# Reshaping a nanobody against a Clostridium HAD family hydrolase

The target is a hydrolase of the haloacid dehalogenase (HAD) family from Clostridium, and the chain used here may be one domain of the protein.

Target sequence: MKANCFIDYDGTLTCNKKRLYAFFIQNISPQYKEVLSEDEFWSIKRLGINEIEWINGKFHDNLDAKYWNELKKQCIENEEYLQYNKLFDYTKCELERLKQDYRLILVSRRSNSKNLINEIEREGLIYFFDDIVIVPHDKYTKAEHIKRCKNIELTNNDIFIGDTEDDIMTGIELNIEIYFVKSGIRSNWIINKLGVGEYKKLQIINDIREIRSRRKKYNDENTSL

The binder is a 126-residue nanobody, a single antibody domain whose framework carries three binding loops, CDR1 to CDR3. Residues are numbered sequentially along each chain, not by an antibody scheme.

Starting nanobody: QVQLQESGGGLVQAGGSLRLSCAASGSDFRRYGTGWYRQAPGKEREFVAGIQRDDEMDYADSVKGRFTISRDNAKNTVYLQMNSLKPEDTAVYYCAVLARMNASGGHGVYIITIYWGQGTQVTVSS

Here is the predicted structure of the unmutated complex.
Amino acid sequence: MKANCFIDYDGTLTCNKKRLYAFFIQNISPQYKEVLSEDEFWSIKRLGINEIEWINGKFHDNLDAKYWNELKKQCIENEEYLQYNKLFDYTKCELERLKQDYRLILVSRRSNSKNLINEIEREGLIYFFDDIVIVPHDKYTKAEHIKRCKNIELTNNDIFIGDTEDDIMTGIELNIEIYFVKSGIRSNWIINKLGVGEYKKLQIINDIREIRSRRKKYNDENTSL
Amino acid sequence: QVQLQESGGGLVQAGGSLRLSCAASGSDFRRYGTGWYRQAPGKEREFVAGIQRDDEMDYADSVKGRFTISRDNAKNTVYLQMNSLKPEDTAVYYCAVLARMNASGGHGVYIITIYWGQGTQVTVSS
């Protein structure tokens, strides 16, 4: 039986920088529309800093971050914003390579399952996946939801690929190899914050193009005798 | 487990028509959607047309106005009517069923499993 490759969507297969910046620009108070370039905005987000809290600190304001986060939850999965997502140029090539060795299972936190499926179909990605697991924004980890999926048989050789703390913790809870990609919304600081730097199955990589070379190293180290 | 059987492929002259059928059978599942994909030699498998549970339809730009997807729920069958066929439509056509699966105790989780047919060859001669 093939092992599973659990793989995240946003920040791992598709760049969501423009999407999140478009939401910021279209909804932030007019006096703040020019205080952050797209790259500056992304740098702040990658440090785990809330953009409203950053504005409040920088400009001594008291904008409502809770209202902001709720508005984002309501809107960020609308087609108006989803159109800004762009596949990384390497996504399809690397999914084809992974498909040869794994059952590919997309695991994404999204509130709007219809819009996610439409996005994946429009981008031509359906062919690559055996399953698509759409996880709600709740208190449970992706791991807890994956374990409840009757049609998914876990193996010791499964891998998890993602760009956030949710993905790292999921791989640890499943006790499988984790590929943390730096292509998404987090920088390396999250490894220290989580205190998981000593997890021996954690691989920190720039993006999914590096998985093949890292698997070769792992296999070479573990195929003695 | 879902099994898919495609039929209706064949050889046709440019400008001609074909109708593909995809019949689904198998274990309990709820169909989220059904789609047609195609793959020409040396090319990626690409989306052609899809129909969702709510009858929302979508088409690749290359086939809009020429291809029509339809569904007969009583026969659990999806059709692709292909008109004004061109040599570049030559490919193996695959039916895909996007099946919604239940999660054990997983409230609010959507699981979509993709089942593929074996494919049917469509060849359009110039």

The site on the target combines a helical face, bearing I117, N118, E121, I126 and Y127, with a strand running from D131 to V135. The loop residues F129 and D130 join the two, and H145, R148, C149, K150 and N151 lie beside the strand. In the starting complex, Y110, I112 and I114 of the binder's CDR3 pair backbone to backbone with target I134, I132 and D130, much as neighbouring strands do in a sheet.

Nothing here has been assayed: all structures and effects on binding are a model's predictions. Each variant is compared with the working design, the best one up to that point.

## T113R

T113R in the binder's CDR3 is expected to raise affinity for the target greatly. The threonine hydrogen-bonds to target D131 and N151. Arginine instead forms a salt bridge with D131 and a hydrogen bond to the backbone of N151. It also comes close to the like charge of target R103, but pairing with the aspartate appears to outweigh that repulsion. Nearby, binder I112 gains contact with target I117, while binder S104 and I114 lose some packing. This variant becomes the working design.

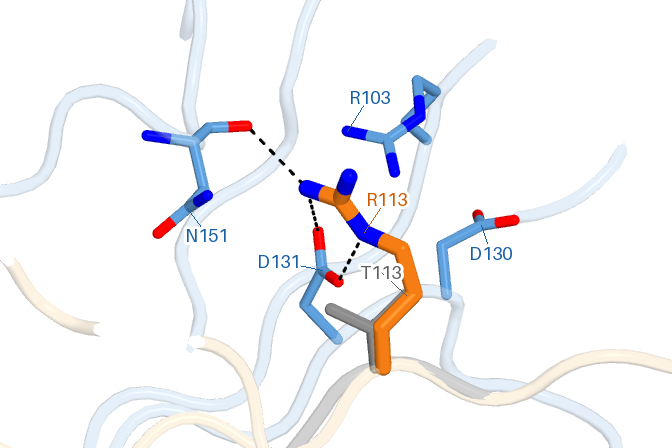
T113R beside target R103, D130, D131 and N151, with the old side chain in gray, the new one in orange and target residues in blue. The close-ups each come from a single predicted structure, whose polar contacts are dashed; the discussion ignores those that don't recur across predictions.

## R113M

Placed in the working design, R113M shifts predicted binding sharply for the worse. The variant cannot be positioned reliably on the target, so its contacts are unknown. Methionine is long and flexible like arginine, but its side chain can neither form the salt bridge to target D131 nor donate the hydrogen bond to N151. Length alone is apparently not enough, and R113 stays.

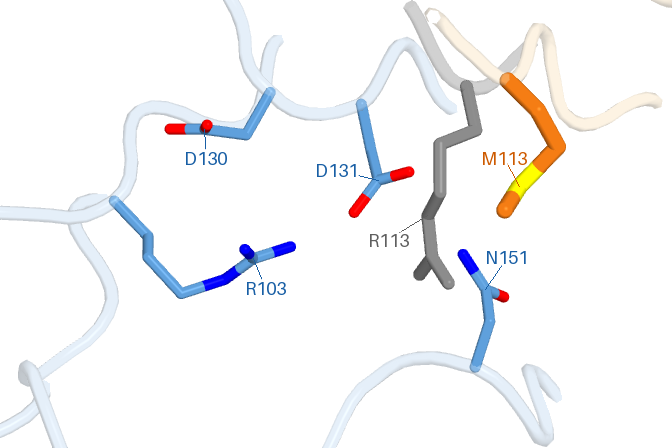
R113M with target R103, D130, D131 and N151.

## Y32K, G33T and L98W

With Y32K and G33T in CDR1 and L98W in CDR3, predicted affinity goes up. Binder Y32 lies against target I117, whereas K32 finds no steady partner. Threonine at 33 engages the target where glycine does not, hydrogen-bonding to E121 and touching I126 and Y127. At 98, leucine touches only target I126, while tryptophan covers both I126 and Y127 and hydrogen-bonds to the backbone of I126 and F129.

The nanobody also shifts on the target. Its framework residues Y37 and F47 now engage target Y127 in place of R45, and its Q52 trades a hydrogen bond to target N118 for one to the backbone of E121. The gain cannot be assigned to any single mutation, and all three are carried forward.

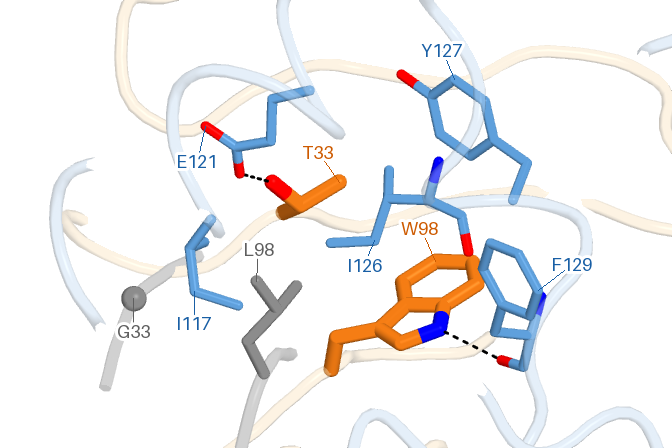
L98W and G33T with target I117, E121, I126, Y127 and F129.

## W98M

The modelled effect of W98M on affinity is strongly detrimental. Methionine still makes nonpolar contact, with target I117 and I126, but gives up the tryptophan's contact with Y127 and its hydrogen bonds to the target backbone. The pose moves, and although binder I114 gains packing, binder T33 loses its hold on target E121, I126 and Y127. The broad, rigid indole probably helps to seat this whole part of the interface. The working design keeps W98.

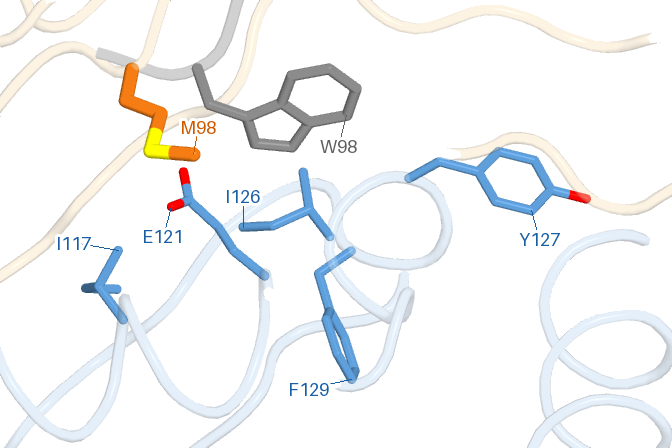
W98M with target I117, E121, I126, Y127 and F129.

## R53L

According to the model, R53L in CDR2 likely diminishes binding by a wide margin. In the working design, this arginine lies along target E121, forms a salt bridge with it and hydrogen-bonds to N118. Leucine has neither the charge nor the donor groups, and it makes no lasting contact. Binder T33 again comes away from the target, and new contacts elsewhere, including a salt bridge from binder E44 to target K92, do not compensate. This polar patch seems to call for a charged partner, and R53 is retained.

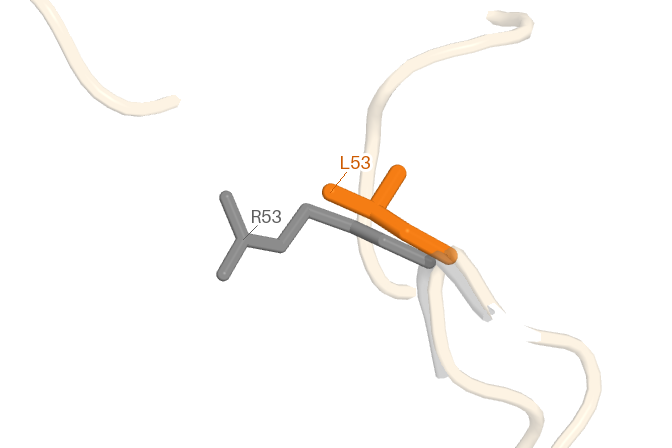
R53L, with the old binder laid onto the new pose and no target residue near enough to be drawn.

## Q52L

Q52L in CDR2 is expected to leave affinity for the target essentially intact. Glutamine rests on target E121 and hydrogen-bonds to its backbone. Leucine loses that bond, keeps the packing and also reaches target Y127. Either the added nonpolar contact offsets the loss or the hydrogen bond is worth little. The mutation is not carried forward.

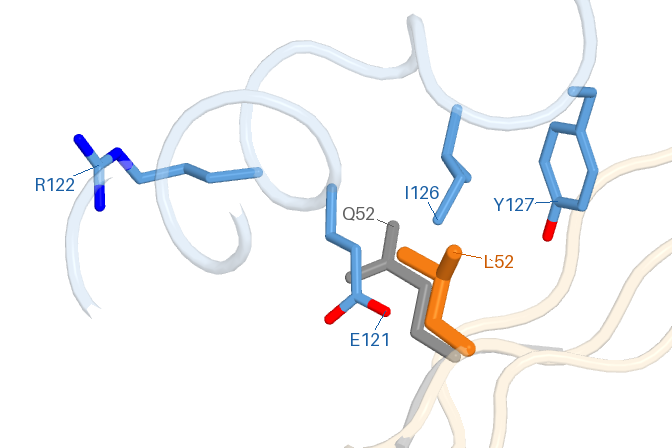
Q52L with target E121, R122, I126 and Y127.

## G105D

Introduced into CDR3 of the working design, G105D leaves predicted binding about where it was. Glycine only grazes target R148. Aspartate settles against it, and binder H107 gains packing and a hydrogen bond there too. Despite the opposite charges, no salt bridge appears between the aspartate and R148. The new contacts may merely repay the cost of taking polar groups out of water. G105 stays.

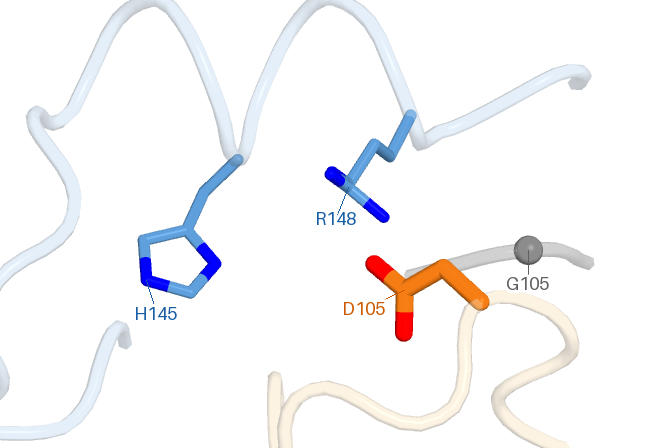
G105D with target H145 and R148.

## Q52P, S104D and I112L

For Q52P, S104D and I112L together, predicted affinity is roughly flat. Proline at 52 keeps contact with target E121 without the hydrogen bond. At 104, the serine's backbone bonds to target K150 and N151 give way to aspartate packing on C149. Leucine at 112 reproduces the isoleucine's contacts with target I117 and I132, including the backbone pairing.

Elsewhere, binder H107 engages target R148, and binder W98 loses its bond to the backbone of target I126. The set appears tolerated, although gains and losses could be cancelling, and it is not adopted.

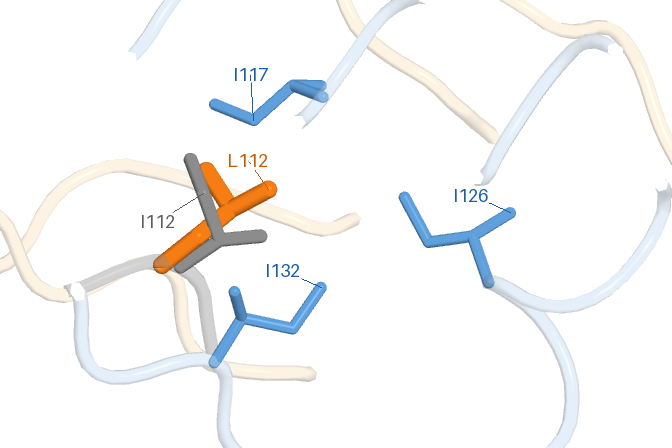
I112L with target I117, I126 and I132.

## M101N

No appreciable effect on affinity is expected from M101N in CDR3. Methionine leans on target N151, and asparagine hydrogen-bonds to the same residue. An amide also bonds well to water, which may be why exchanging packing for a hydrogen bond brings no net benefit. The working design keeps M101.

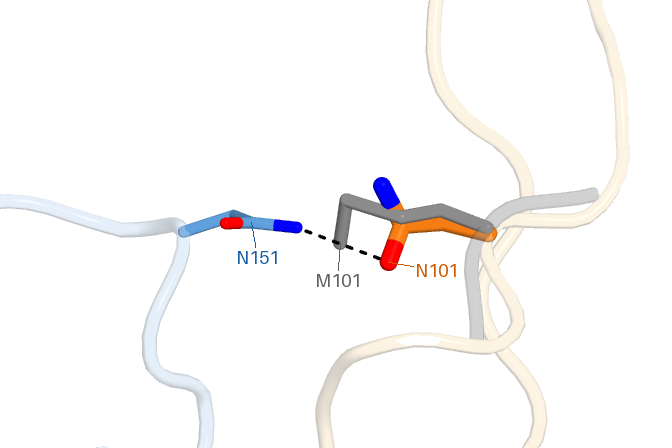
M101N with target N151.

## D58A, S104N and I111V

The model suggests that D58A, S104N and I111V together greatly diminish binding. In CDR2, D58 touches and hydrogen-bonds to target Y127, and alanine does neither. Asparagine at 104 lacks the serine's backbone bonds to target K150 and N151 and only brushes R148. Valine at 111 preserves the contact with target V133.

Binder T33 also loses its contacts with target E121 and I126, and binder Q52 its hydrogen bond to the E121 backbone. A loosened grip on the helical face is a plausible cause, but no mutation is isolated here. None is kept.

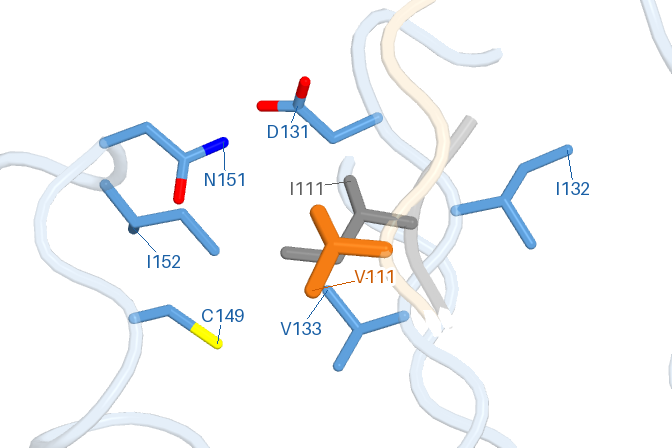
I111V with target D131, I132, V133, C149, N151 and I152.

## D58N

D58N in the binder is expected to leave affinity much as it is. Asparagine has nearly the shape of aspartate and keeps both the packing and the hydrogen bond with target Y127, which gains a further bond from the backbone of binder I51. The negative charge at 58 therefore seems dispensable when the side chain can still partner the tyrosine. D58 remains in the working design.

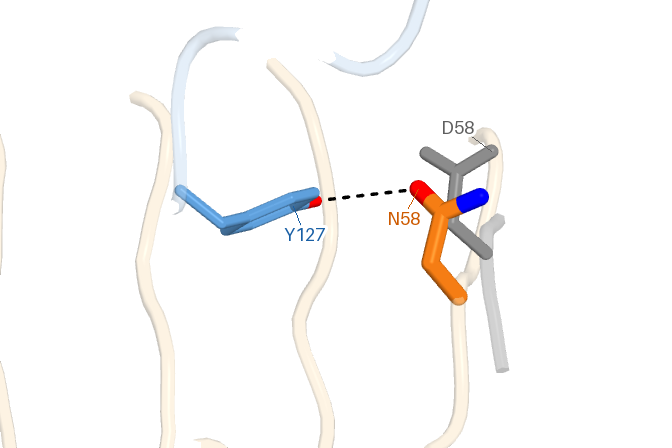
D58N with target Y127.

## I114R

Placed in CDR3 of the working design, I114R shifts predicted binding favorably. Isoleucine pairs with the backbone of target D130 and rests against that residue, but offers nothing to its charge. Arginine keeps both contacts, then adds a salt bridge to D130 and a hydrogen bond to the backbone of target Y127. Its aliphatic stem probably stands in for the isoleucine while its charged tip meets the acid. The variant becomes the working design.

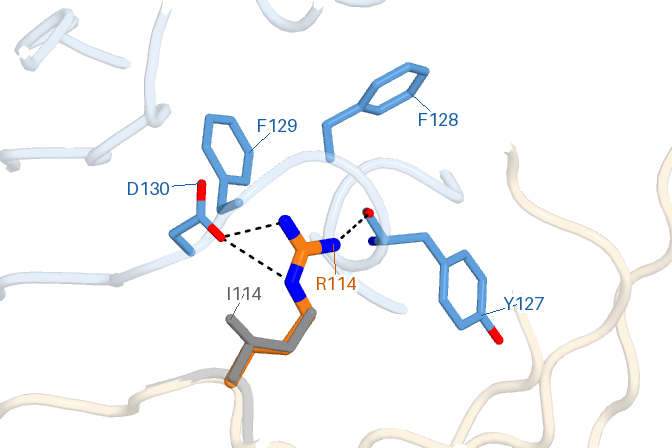
I114R with target Y127, F128, F129 and D130.

## R53D, S104G and R114D

With R53D, S104G and R114D, predicted affinity drops steeply. The model finds no dependable arrangement for the complex, so any explanation rests on the old contacts. Binder R53 and R114 form salt bridges with target E121 and D130, and aspartates would turn each attraction into a repulsion. Binder S104 by now only skims the target. The charge reversals are the likelier cause, though the three effects cannot be separated, and the variant is set aside.

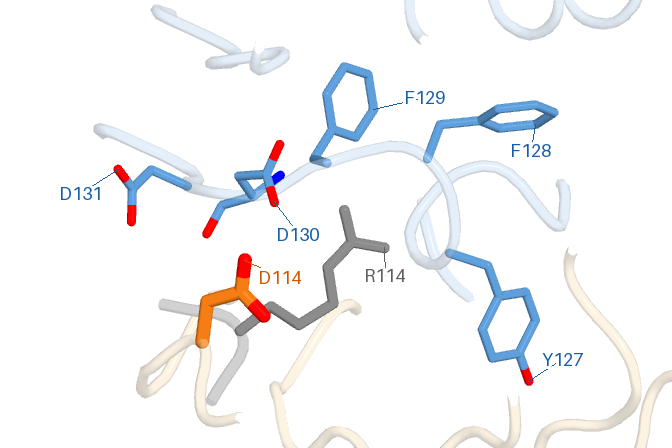
R114D, with the variant laid onto the earlier design's pose, beside target Y127, F128, F129, D130 and D131.

## Q52R

Q52R has no clear effect on computed affinity. Arginine keeps the glutamine's packing on target E121, loses the hydrogen bond to its backbone and forms no salt bridge. Binder R53 already pairs with that glutamate, which may leave little for another positive charge to do. Q52 is retained.

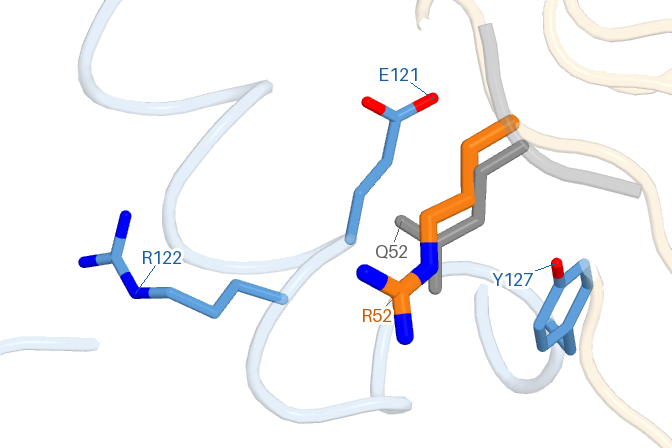
Q52R with target E121, R122 and Y127.

## The resulting design

The best design overall carries Y32K, G33T, L98W, T113R and I114R. It is predicted to bind far better than the starting nanobody, and its interface is modelled with confidence.

Final nanobody: QVQLQESGGGLVQAGGSLRLSCAASGSDFRRKTTGWYRQAPGKEREFVAGIQRDDEMDYADSVKGRFTISRDNAKNTVYLQMNSLKPEDTAVYYCAVWARMNASGGHGVYIIRRYWGQGTQVTVSS

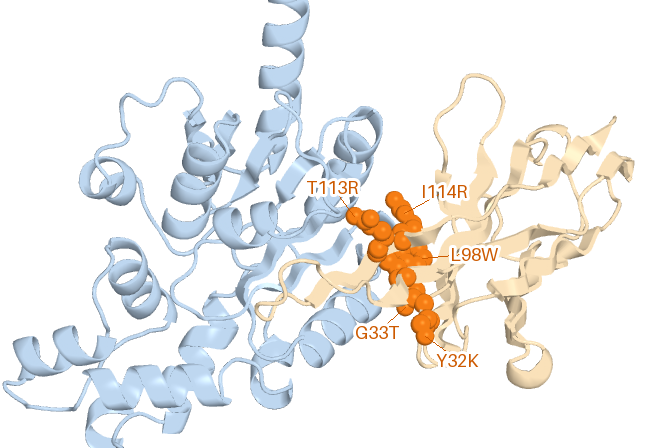
The whole final complex, with the target in pale blue, the binder in pale orange and the side chains that differ from the start as orange spheres.

## What this target wants from a binder

The predictions favor a CDR3 that pairs its backbone with the target strand and lays nonpolar side chains from positions 109 to 112 along it. They also favor arginines at binder positions 53, 113 and 114, opposite target E121, D131 and D130 respectively. Placement matters, since another arginine at 52 forms no salt bridge and brings no predicted gain.

Around target I126 and Y127, the favored side chains combine packing with hydrogen bonding: tryptophan at binder 98, threonine at 33, and aspartate or asparagine at 58, supported by framework Y37 and F47. T33 is never tested alone, but its contacts are lost in several of the variants that fare much worse.

Binder positions 52, 101 and 105 accept the substitutions tried without improving, so an added contact need not mean tighter predicted binding. The changes to avoid are nonpolar replacements for R53 or R113, a slimmer side chain such as methionine for W98 and, on the evidence of combined mutations only, alanine at 58 or acidic residues facing target E121 and D130.